Shaping a nanobody against a CRP-type cAMP-binding domain

How can a protein loop grip a surface where aromatic rings and aliphatic side chains lie among amides and charges? Covering the greasy parts is favorable, but each polar group stripped of water needs a new partner. This site, formed by helices, loops and a strand edge, poses that problem. The target is a Bacteroidota protein containing a CRP-type cAMP-binding domain.

Target sequence: MSAFRNFIESYVRLPDEEWKVIADVLTPVEYKRNEIILQAGEVCRFFGFLEKGLLRYFVEHDGSEVTKFFTVAPYCFTSAYSFRNQVPATESIQALEHSVVYTISLKNADLLLELKHWAVFTRKFTQEVQYQTEQLMMEAKTTPATERYKLLMENYPGIIQRIPLKHLSGFLGIAPQSLSRIRKNYIRDLRK

Starting nanobody sequence: QVKLEESGGGSVQAGGSLRLSCAASGHTRSFNYGGWFRQVPGKEREGVARIRILDGSTWYADSVRDRFTISQDNAKNTVYLQMNSLKLEDTAIYYCTLSEGLNAGVIGLDIVWGQGTQVTVSS

Predicted starting complex, target first:
Amino acid sequence: MSAFRNFIESYVRLPDEEWKVIADVLTPVEYKRNEIILQAGEVCRFFGFLEKGLLRYFVEHDGSEVTKFFTVAPYCFTSAYSFRNQVPATESIQALEHSVVYTISLKNADLLLELKHWAVFTRKFTQEVQYQTEQLMMEAKTTPATERYKLLMENYPGIIQRIPLKHLSGFLGIAPQSLSRIRKNYIRDLRK
Amino acid sequence: QVKLEESGGGSVQAGGSLRLSCAASGHTRSFNYGGWFRQVPGKEREGVARIRILDGSTWYADSVRDRFTISQDNAKNTVYLQMNSLKLEDTAIYYCTLSEGLNAGVIGLDIVWGQGTQVTVSS
């Protein structure tokens, strides 16, 4: 719970009175490894804070799963279009390990928008997510899978090892066998 | 490619001060954040301070709030960490970063790490 306050405060200093209101509307939820948090086709009824764990967002395409991106704690998550508009989600969200989450209902999220500093937080966070999503899309279009794997290993030490190979290959847009070969070559090139 | 060069580390007695500098060079993508992490051997890196480059807003870990100050000089592409009232528990390797996002969160964003500089606080 205090991890969420610290996360908000990375965007805006939060008065104690606002934190008390926010804390009162949090609902704790735990998910087991591989548990589906949101199934595509369901309406997303939560805004979530991931206190512990690792998640992926994915879609199914032609009988295969395509991972859109991964989220590692501490971070907020939701299926934004589904949550905002209360329509069926086009994506699924899955816990990849035991995860500790706090959720806020749509009703309570709307009430929290009346809080000055909460509103500043949500604006800054949403703008940042939009920018980050654009950067991930640019990397996917401009950078070969071999190079993207190298960058992940260099920039996220310890975290990439927590992701199953099949989901990492889905994120890179390649077959698991291709990723296995890239990984072997990467390890070999480190020894040179 | 962007390179980060840290300087200003060293040994100091408890209660003393150090100023870390991080100079960025090379081909730059637009990065949203400059920051400092630290790592005690055998433990995971932890965030110490962050500055949002566009608007200068800052964040500090609770353990360093009011003792450390992050700042930037955009003309020199340099981020600074002023460390005052140093304590034994501040002993660590300090890493500067430039990144497109916060420390954790969305995986796959561009992050550049410095080589690290040792800070040692003695009694």

Numbering runs sequentially along each chain and follows no antibody scheme. Every structure and outcome here is a computer prediction, not a laboratory measurement.

The starting binder works mainly through its third binding loop, CDR3, where Gly105 and Ile107 form backbone hydrogen bonds with target Val72 and Phe70. CDR1 meets target Glu128 and Tyr131, and CDR2 touches target Ser10. All changes are in the binder, and each variant is built on, and compared with, the best design so far.

Variant 1. Is it true, as a colleague might suppose, that Ser30Arg/Leu102Ala binds more poorly than the starting design? Result: No, it is predicted to bind more strongly, and both changes stay. In CDR1, Arg30 only grazes target Tyr131, to which Ser30 made a backbone hydrogen bond. In CDR3, Leu102 lay against target Phe7, whereas Ala102 rests on target Tyr11 and bonds through its backbone to target Glu128. Binder Asn103 now reaches target Phe7 and Tyr75, so the smaller side chain may let the loop settle differently.

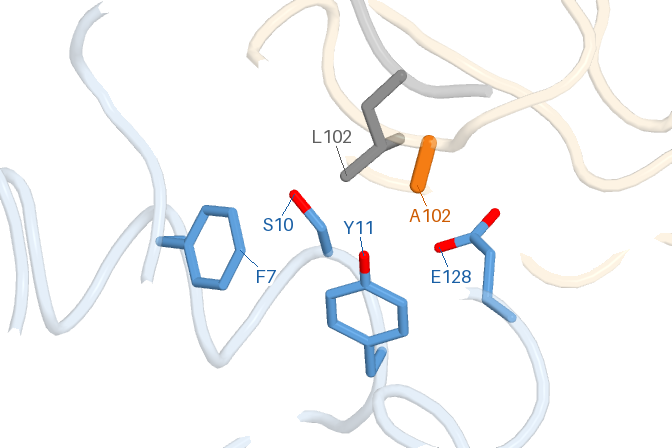
Leu102Ala beside target Phe7, Ser10, Tyr11 and Glu128, with the old side chain gray, the new one orange and target residues blue. Here and below, any dashes link polar atoms that lie close in one sampled model; some don't hold up in repeat predictions, and the text doesn't count them.

Variant 2. How does Ala102Ser/Ile107Leu alter recognition of the target? Result: Predicted recognition is about the same, and neither change is kept. Within CDR3, the more polar Ser102 gives up alanine's contacts with target Tyr11 and Glu128. Leu107 reproduces isoleucine's backbone bond and its packing against target Phe70, Val72, Tyr156 and Ile159, suggesting that this hydrophobic patch accepts either isomer.

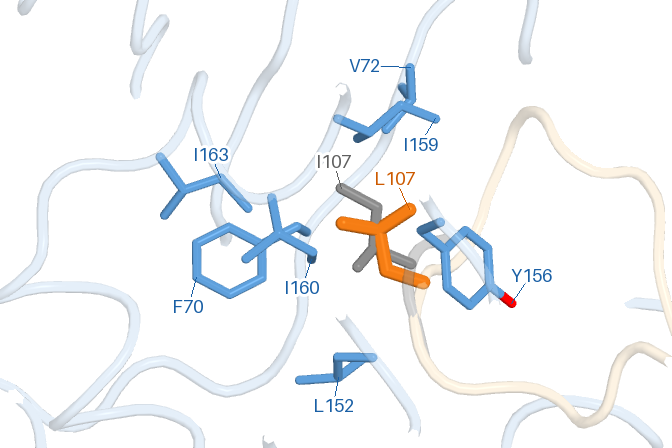
Ile107Leu among target Phe70, Val72, Tyr156 and Ile159.

Variant 3. Is Asn103His/Leu109Val an upgrade? Result: Yes, a predicted upgrade, and both CDR3 changes carry forward. Asn103 touched target Phe7 and Tyr75 and hydrogen-bonded to Tyr11. His103 nestles against all three and target Ser10, bonding to Ser10 and the Phe7 backbone. A ring with polar nitrogens plausibly suits this aromatic yet polar corner. Val109 keeps leucine's contacts with target Gln132, Leu136 and Tyr156, so histidine is the likelier contributor, though it is not tested alone.

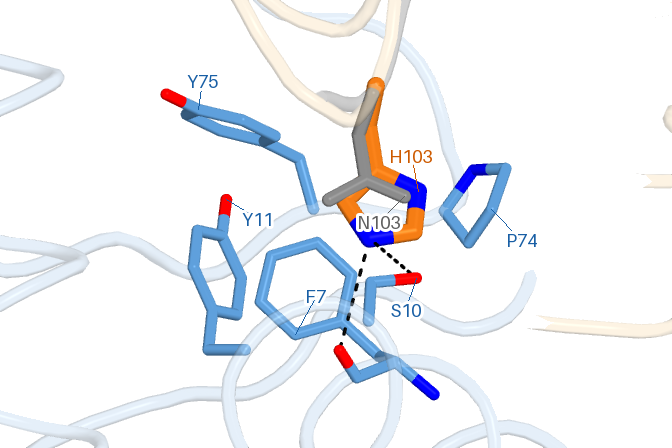
Asn103His beside target Phe7, Ser10, Tyr11 and Tyr75.

Variant 4. Does Thr58Ser/Ala102Gly weaken or strengthen the association? Result: It weakens the predicted association greatly and is dropped. Position 58, in CDR2, has no lasting target contact either way. Gly102 keeps the backbone bond to target Glu128 but no longer touches target Tyr11, and binder His103 loses its bond to target Phe7. Removing the methyl group may both leave a gap and loosen the loop.

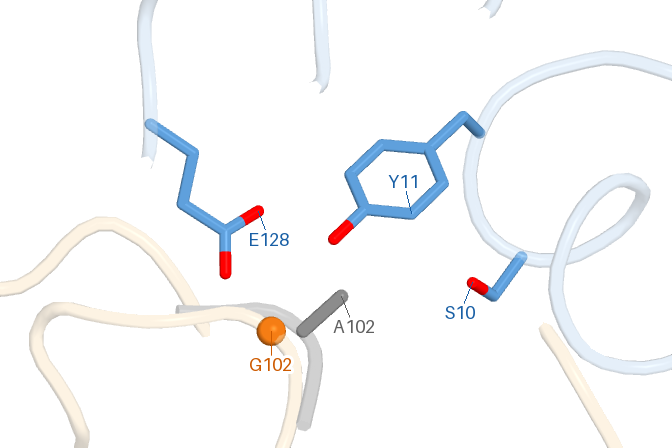
Ala102Gly near target Ser10, Tyr11 and Glu128.

Variant 5. Can you tell whether Glu100Asn/Gly105Tyr/Val109Ile improves or worsens binding? Result: It worsens predicted binding, so these CDR3 changes are set aside. Position 100 moves from target Gln135 to Tyr131, and Ile109 trades target Leu136 for Glu128. Tyr105 lies against target Tyr156 and Ile159 but lacks glycine's backbone bond to Val72. Binder His103 also loses its hydrogen bonds. The new packing apparently fails to repay these losses.

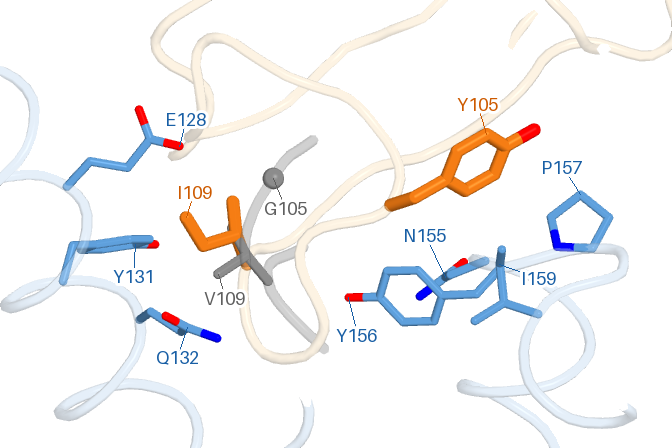
Gly105Tyr/Val109Ile, with the old binder laid onto the new pose, near target Glu128, Gln132, Tyr156 and Ile159.

Variant 6. Would a colleague be justified in expecting Tyr33Ile/His103Tyr to bind more poorly than the best design so far? Result: Yes, predicted binding is weaker, and neither change stays. In CDR1, isoleucine has no hydroxyl to replace the hydrogen bond from Tyr33 to target Glu128. The larger Tyr103 keeps none of histidine's contacts around target Phe7 and Ser10. Binder Arg52 gains a salt bridge to target Glu128, which seems insufficient compensation.

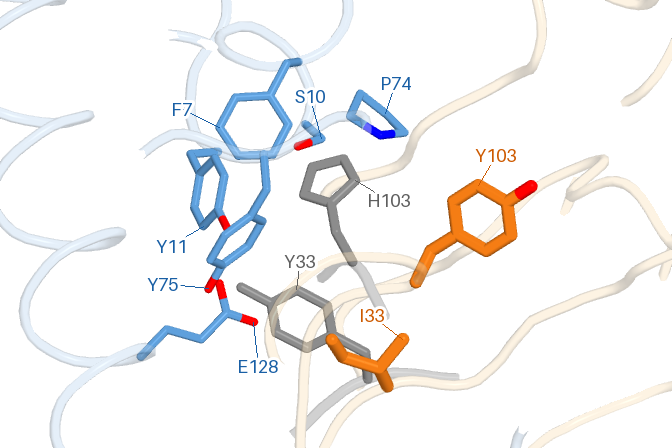
Tyr33Ile/His103Tyr near target Phe7, Ser10, Tyr11 and Glu128.

Variant 7. What does Glu100Asn/Val106Asp do to recognition? Result: Predicted recognition worsens, and the variant is dropped. Asn100 leaves target Gln135 for Tyr131 and a backbone bond to Gln132. Further along CDR3, Asp106 still touches target Tyr75 but swaps valine's backbone bond to Tyr156 for a hydrogen bond to Thr71. Partly burying a carboxylate may cost more than that bond returns.

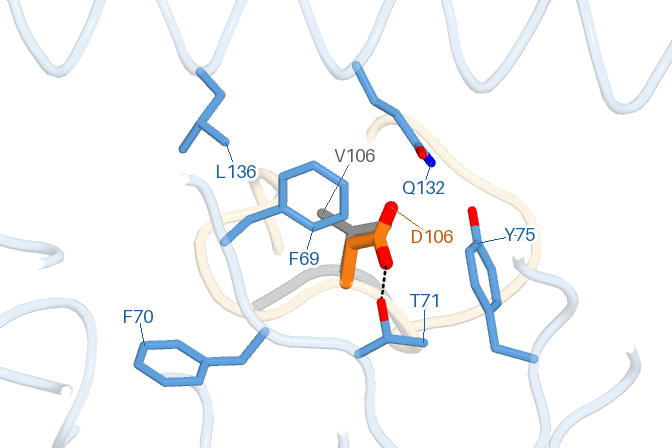
Val106Asp near target Phe70, Thr71, Tyr75 and Leu136.

Variant 8. Is Ala102Gly/Ile111Gln an upgrade? Result: No, it is a large predicted downgrade and is discarded. Late in CDR3, Gln111 keeps isoleucine's contact with target Tyr156 and replaces packing on Asn155 with a further hydrogen bond. Gly102 again loses target Tyr11, and binder His103 again loses its bond to target Phe7. The repetition casts suspicion on glycine, although it never appears alone.

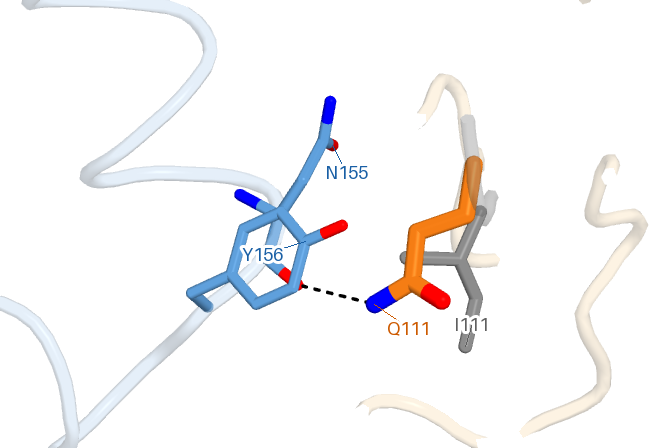
Ile111Gln beside target Asn155 and Tyr156.

Variant 9. Does Glu100Thr/Val109Leu/Asp110Arg weaken or strengthen the association? Result: It strengthens the predicted association, and all three CDR3 changes stay. Thr100 leaves target Gln135, packing against Tyr131 and hydrogen-bonding to Gln132. The restored Leu109, longer than valine, adds target Gln135 and a backbone bond to Asn155. Asp110 hardly reached the target, but Arg110 lies against target Leu151 and forms a salt bridge with Glu139, as binder Arg30 now does too. Trading two acids for a neutral residue and a base probably suits this acidic stretch.

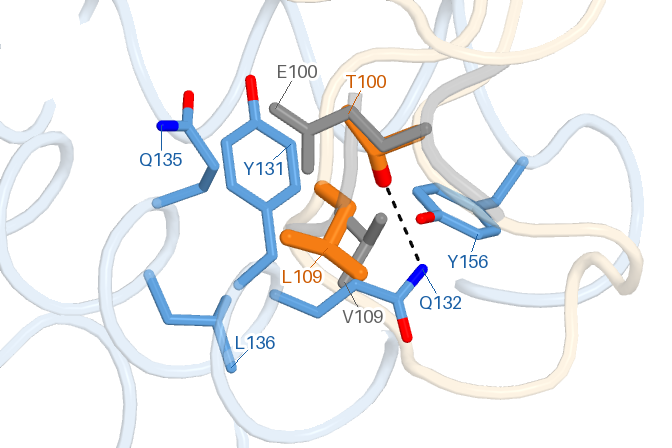
Glu100Thr/Val109Leu beside target Tyr131, Gln132, Gln135 and Leu136.

Variant 10. Does Tyr33Asp/Gly101Ala improve or worsen binding? Result: It worsens predicted binding sharply and is rejected. Tyr33 both touched and hydrogen-bonded to target Glu128, whereas Asp33 sets a negative charge beside it, presumably causing repulsion. In CDR3, Ala101 presses on target Glu128 and Gln132, which glycine only brushed, while binder Thr100 loses its bond to Gln132. Crowding may therefore contribute.

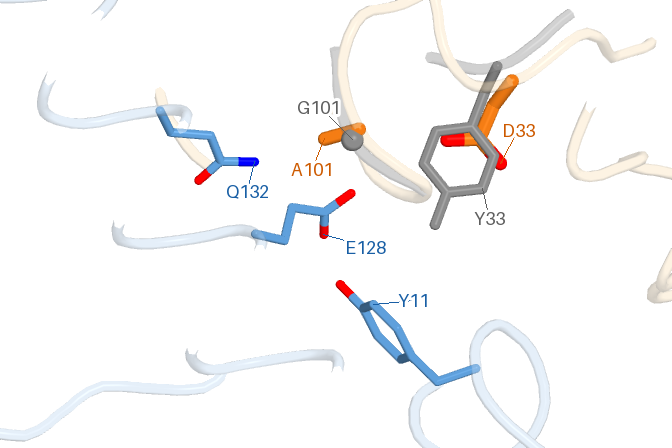
Tyr33Asp/Gly101Ala near target Tyr11, Glu128 and Gln132.

Variant 11. Suppose a colleague expects Gly105Tyr/Leu109Ser to bind more poorly: do the predictions agree? Result: Yes, predicted binding is far weaker, and both changes go. This time Tyr105 keeps the backbone bond to target Val72 and adds packing there, so tyrosine need not break that pairing. Ser109 gains a hydrogen bond to target Tyr156 but abandons leucine's contacts with Gln135, Leu136 and Asn155. The loss of hydrophobic bulk is a plausible cause.

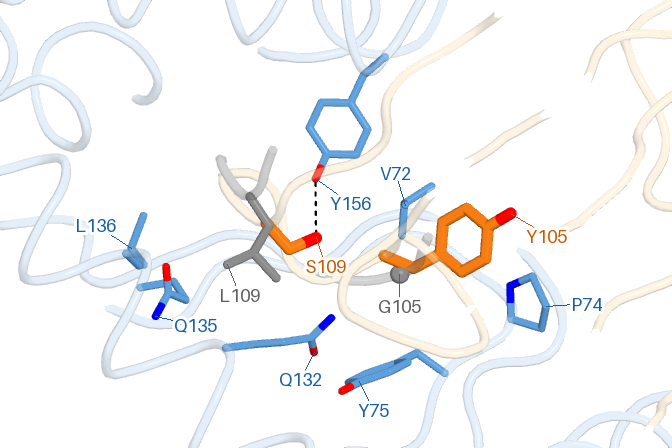
Gly105Tyr/Leu109Ser near target Val72, Gln132, Leu136 and Tyr156.

Variant 12. How does Tyr33Gln/Thr100Val alter recognition? Result: Predicted recognition deteriorates greatly, and the variant is dropped. The binder adopts a different pose, with Gln33 against target Ser10 instead of Glu128. Val100 resembles threonine in shape but lacks its hydroxyl, and it leaves target Tyr131 and Gln132. Two polar anchors vanish together, and either loss might explain the move.

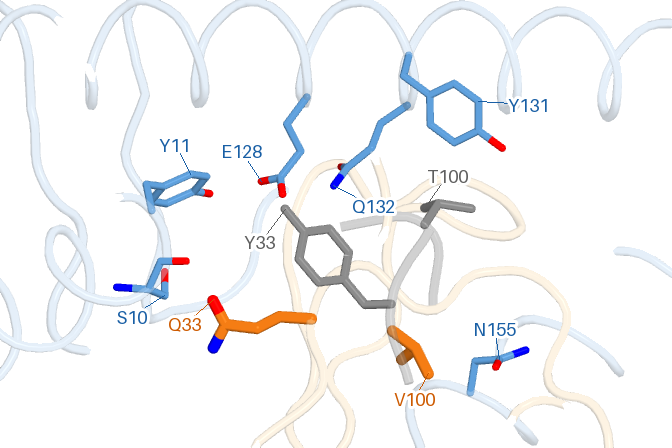
Tyr33Gln/Thr100Val near target Ser10, Glu128, Tyr131 and Gln132.

Variant 13. Is Asn32Arg/Ala104Phe an upgrade? Result: Yes, it is predicted to be, and both changes are kept. In CDR1, Arg32 preserves asparagine's packing against target Tyr131 and adds a hydrogen bond, perhaps thanks to its longer reach. In CDR3, Phe104 only skims target Val72 and Tyr156, as alanine did, so the contacts reveal no benefit from its ring.

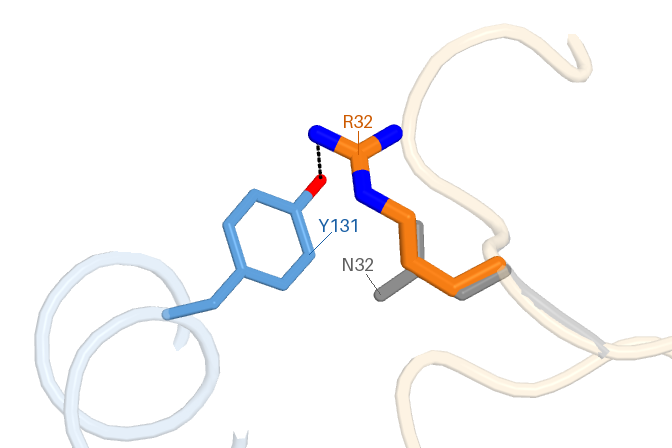
Asn32Arg beside target Tyr131.

Variant 14. Does Tyr33Arg/Ala102Val weaken or strengthen the association? Result: It weakens the predicted association greatly and is discarded. Arg33 replaces tyrosine's hydrogen bond to target Glu128 with a salt bridge and touches Ser10 and Tyr11. Yet the pose shifts, branched Val102 loses alanine's hold on target Tyr11 and Glu128, and binder Thr100 leaves target Tyr131 and Gln132. An attractive charge pair apparently cannot offset the disturbed fit.

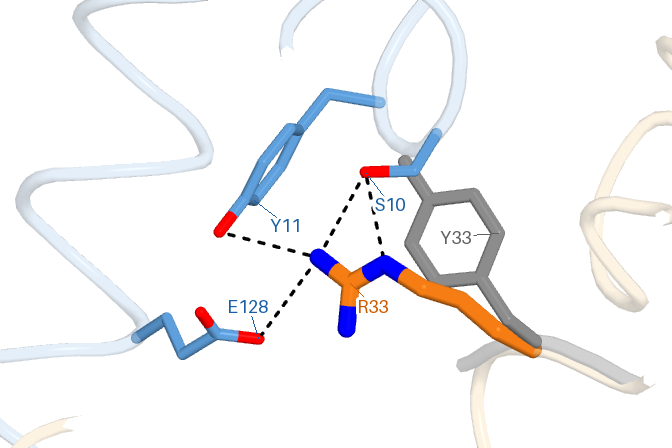
Tyr33Arg, with the old binder laid onto the new pose, near target Ser10, Tyr11 and Glu128.

Variant 15. Can you tell whether Arg32Met/Arg52Trp improves or worsens binding? Result: It worsens predicted binding, and both arginines remain. Met32 still lies against target Tyr131 but loses the hydrogen bond. In CDR2, Trp52 removes a positive charge near target Lys124 without finding a stable contact. Relieving that repulsion seems not to cover the losses, which include binder Arg110's packing on target Leu151.

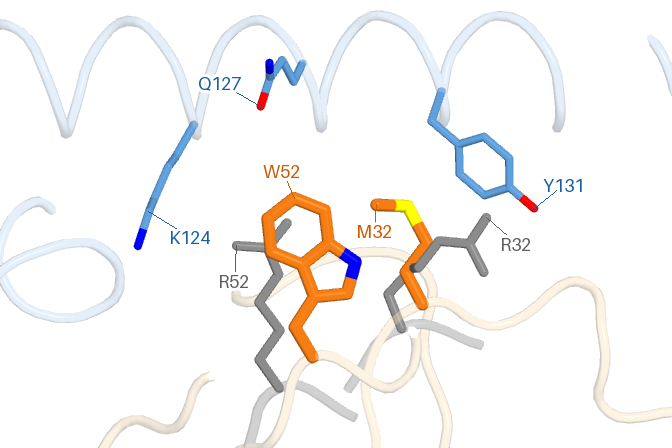
Arg32Met/Arg52Trp near target Lys124, Gln127 and Tyr131.

Variant 16. Is a colleague's guess that Ala102Leu/His103Tyr binds more poorly borne out? Result: Yes, predicted binding is weaker, and neither change stays. Leu102 keeps alanine's contacts and adds target Ser10. Tyr103 stays engaged this time, bonding to target Ser10 and reaching Pro74, but lacks histidine's contact with Tyr11 and its bond to the Phe7 backbone. Two enlarged neighbors may fit this corner less precisely.

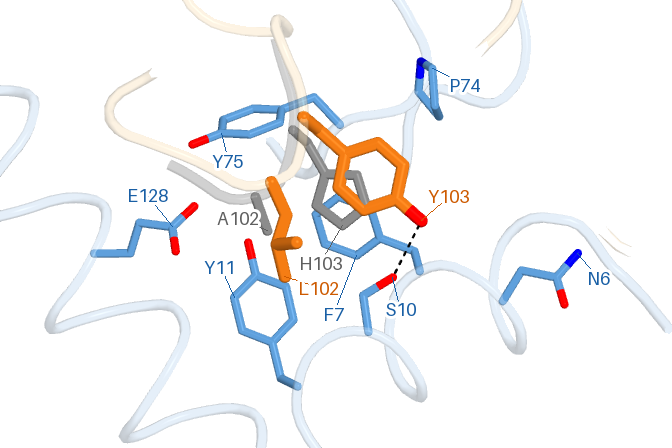
Ala102Leu/His103Tyr beside target Phe7, Ser10, Tyr11, Pro74 and Tyr75.

Variant 17. What does Arg29Ser/Ile111Thr do to recognition? Result: Predicted recognition becomes much worse, and the variant is dropped. In CDR1, Ser29 loses arginine's marginal contact with target Tyr131. The smaller, more polar Thr111 gives up isoleucine's packing against target Asn155 and Tyr156. Binder Thr100 and His103 also lose hydrogen bonds, suggesting that Ile111 helps brace the loop.

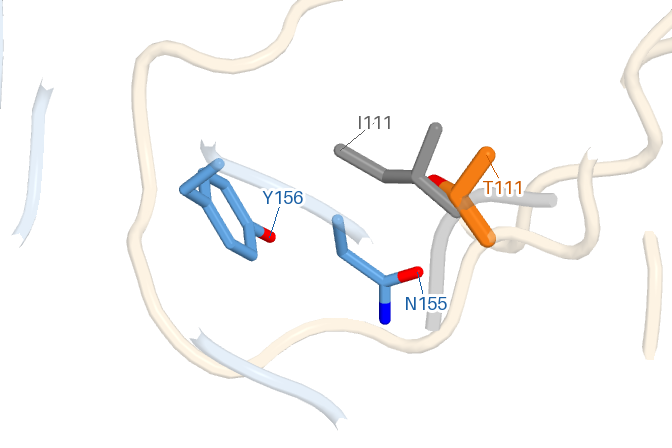
Arg29Ser/Ile111Thr's position 111 beside target Asn155 and Tyr156.

The best design overall is variant 13, carrying Ser30Arg/Asn32Arg/Glu100Thr/Leu102Ala/Asn103His/Ala104Phe/Asp110Arg. Its interface is modelled with confidence, and it is predicted to bind far better than the start.

Final nanobody sequence: QVKLEESGGGSVQAGGSLRLSCAASGHTRRFRYGGWFRQVPGKEREGVARIRILDGSTWYADSVRDRFTISQDNAKNTVYLQMNSLKLEDTAIYYCTLSTGAHFGVIGLRIVWGQGTQVTVSS

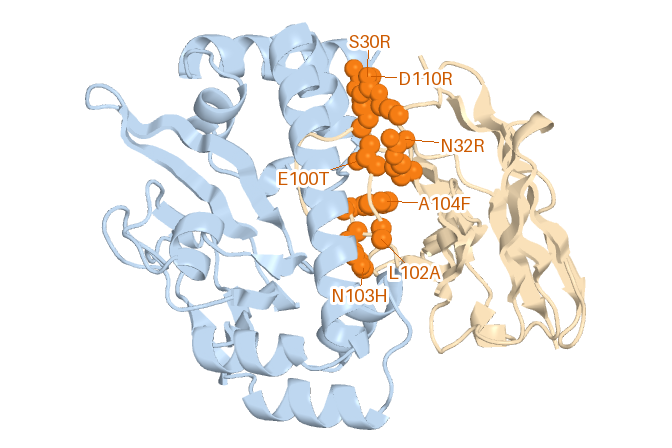
The whole final complex, with the target pale blue, the binder pale orange and side chains that differ from the start as orange spheres.

What, then, does this target want? Because the changes come in groups, each preference is an inference. The predictions favor a CDR3 whose Gly105 and Ile107 pair with the target's strand edge, supported by aliphatic side chains: valine at 106, isoleucine or leucine at 107, leucine or valine at 109 and isoleucine at 111. These cover target Phe70, Val72, Tyr75, Leu136 and Tyr156. They favor binder Ala102 and His103 at the corner around target Phe7 and Tyr11, and binder Tyr33 and Thr100 as hydrogen-bonding partners for target Glu128 and Gln132. Binder arginines at 30, 32 and 110 suit target Tyr131 and Glu139.

The predictions disfavor replacing binder Tyr33, especially with an acid beside target Glu128. They also disfavor glycine or valine at binder position 102, tyrosine at 103 or 105, and polar side chains at 106, 109 or 111, even when these offer a new hydrogen bond.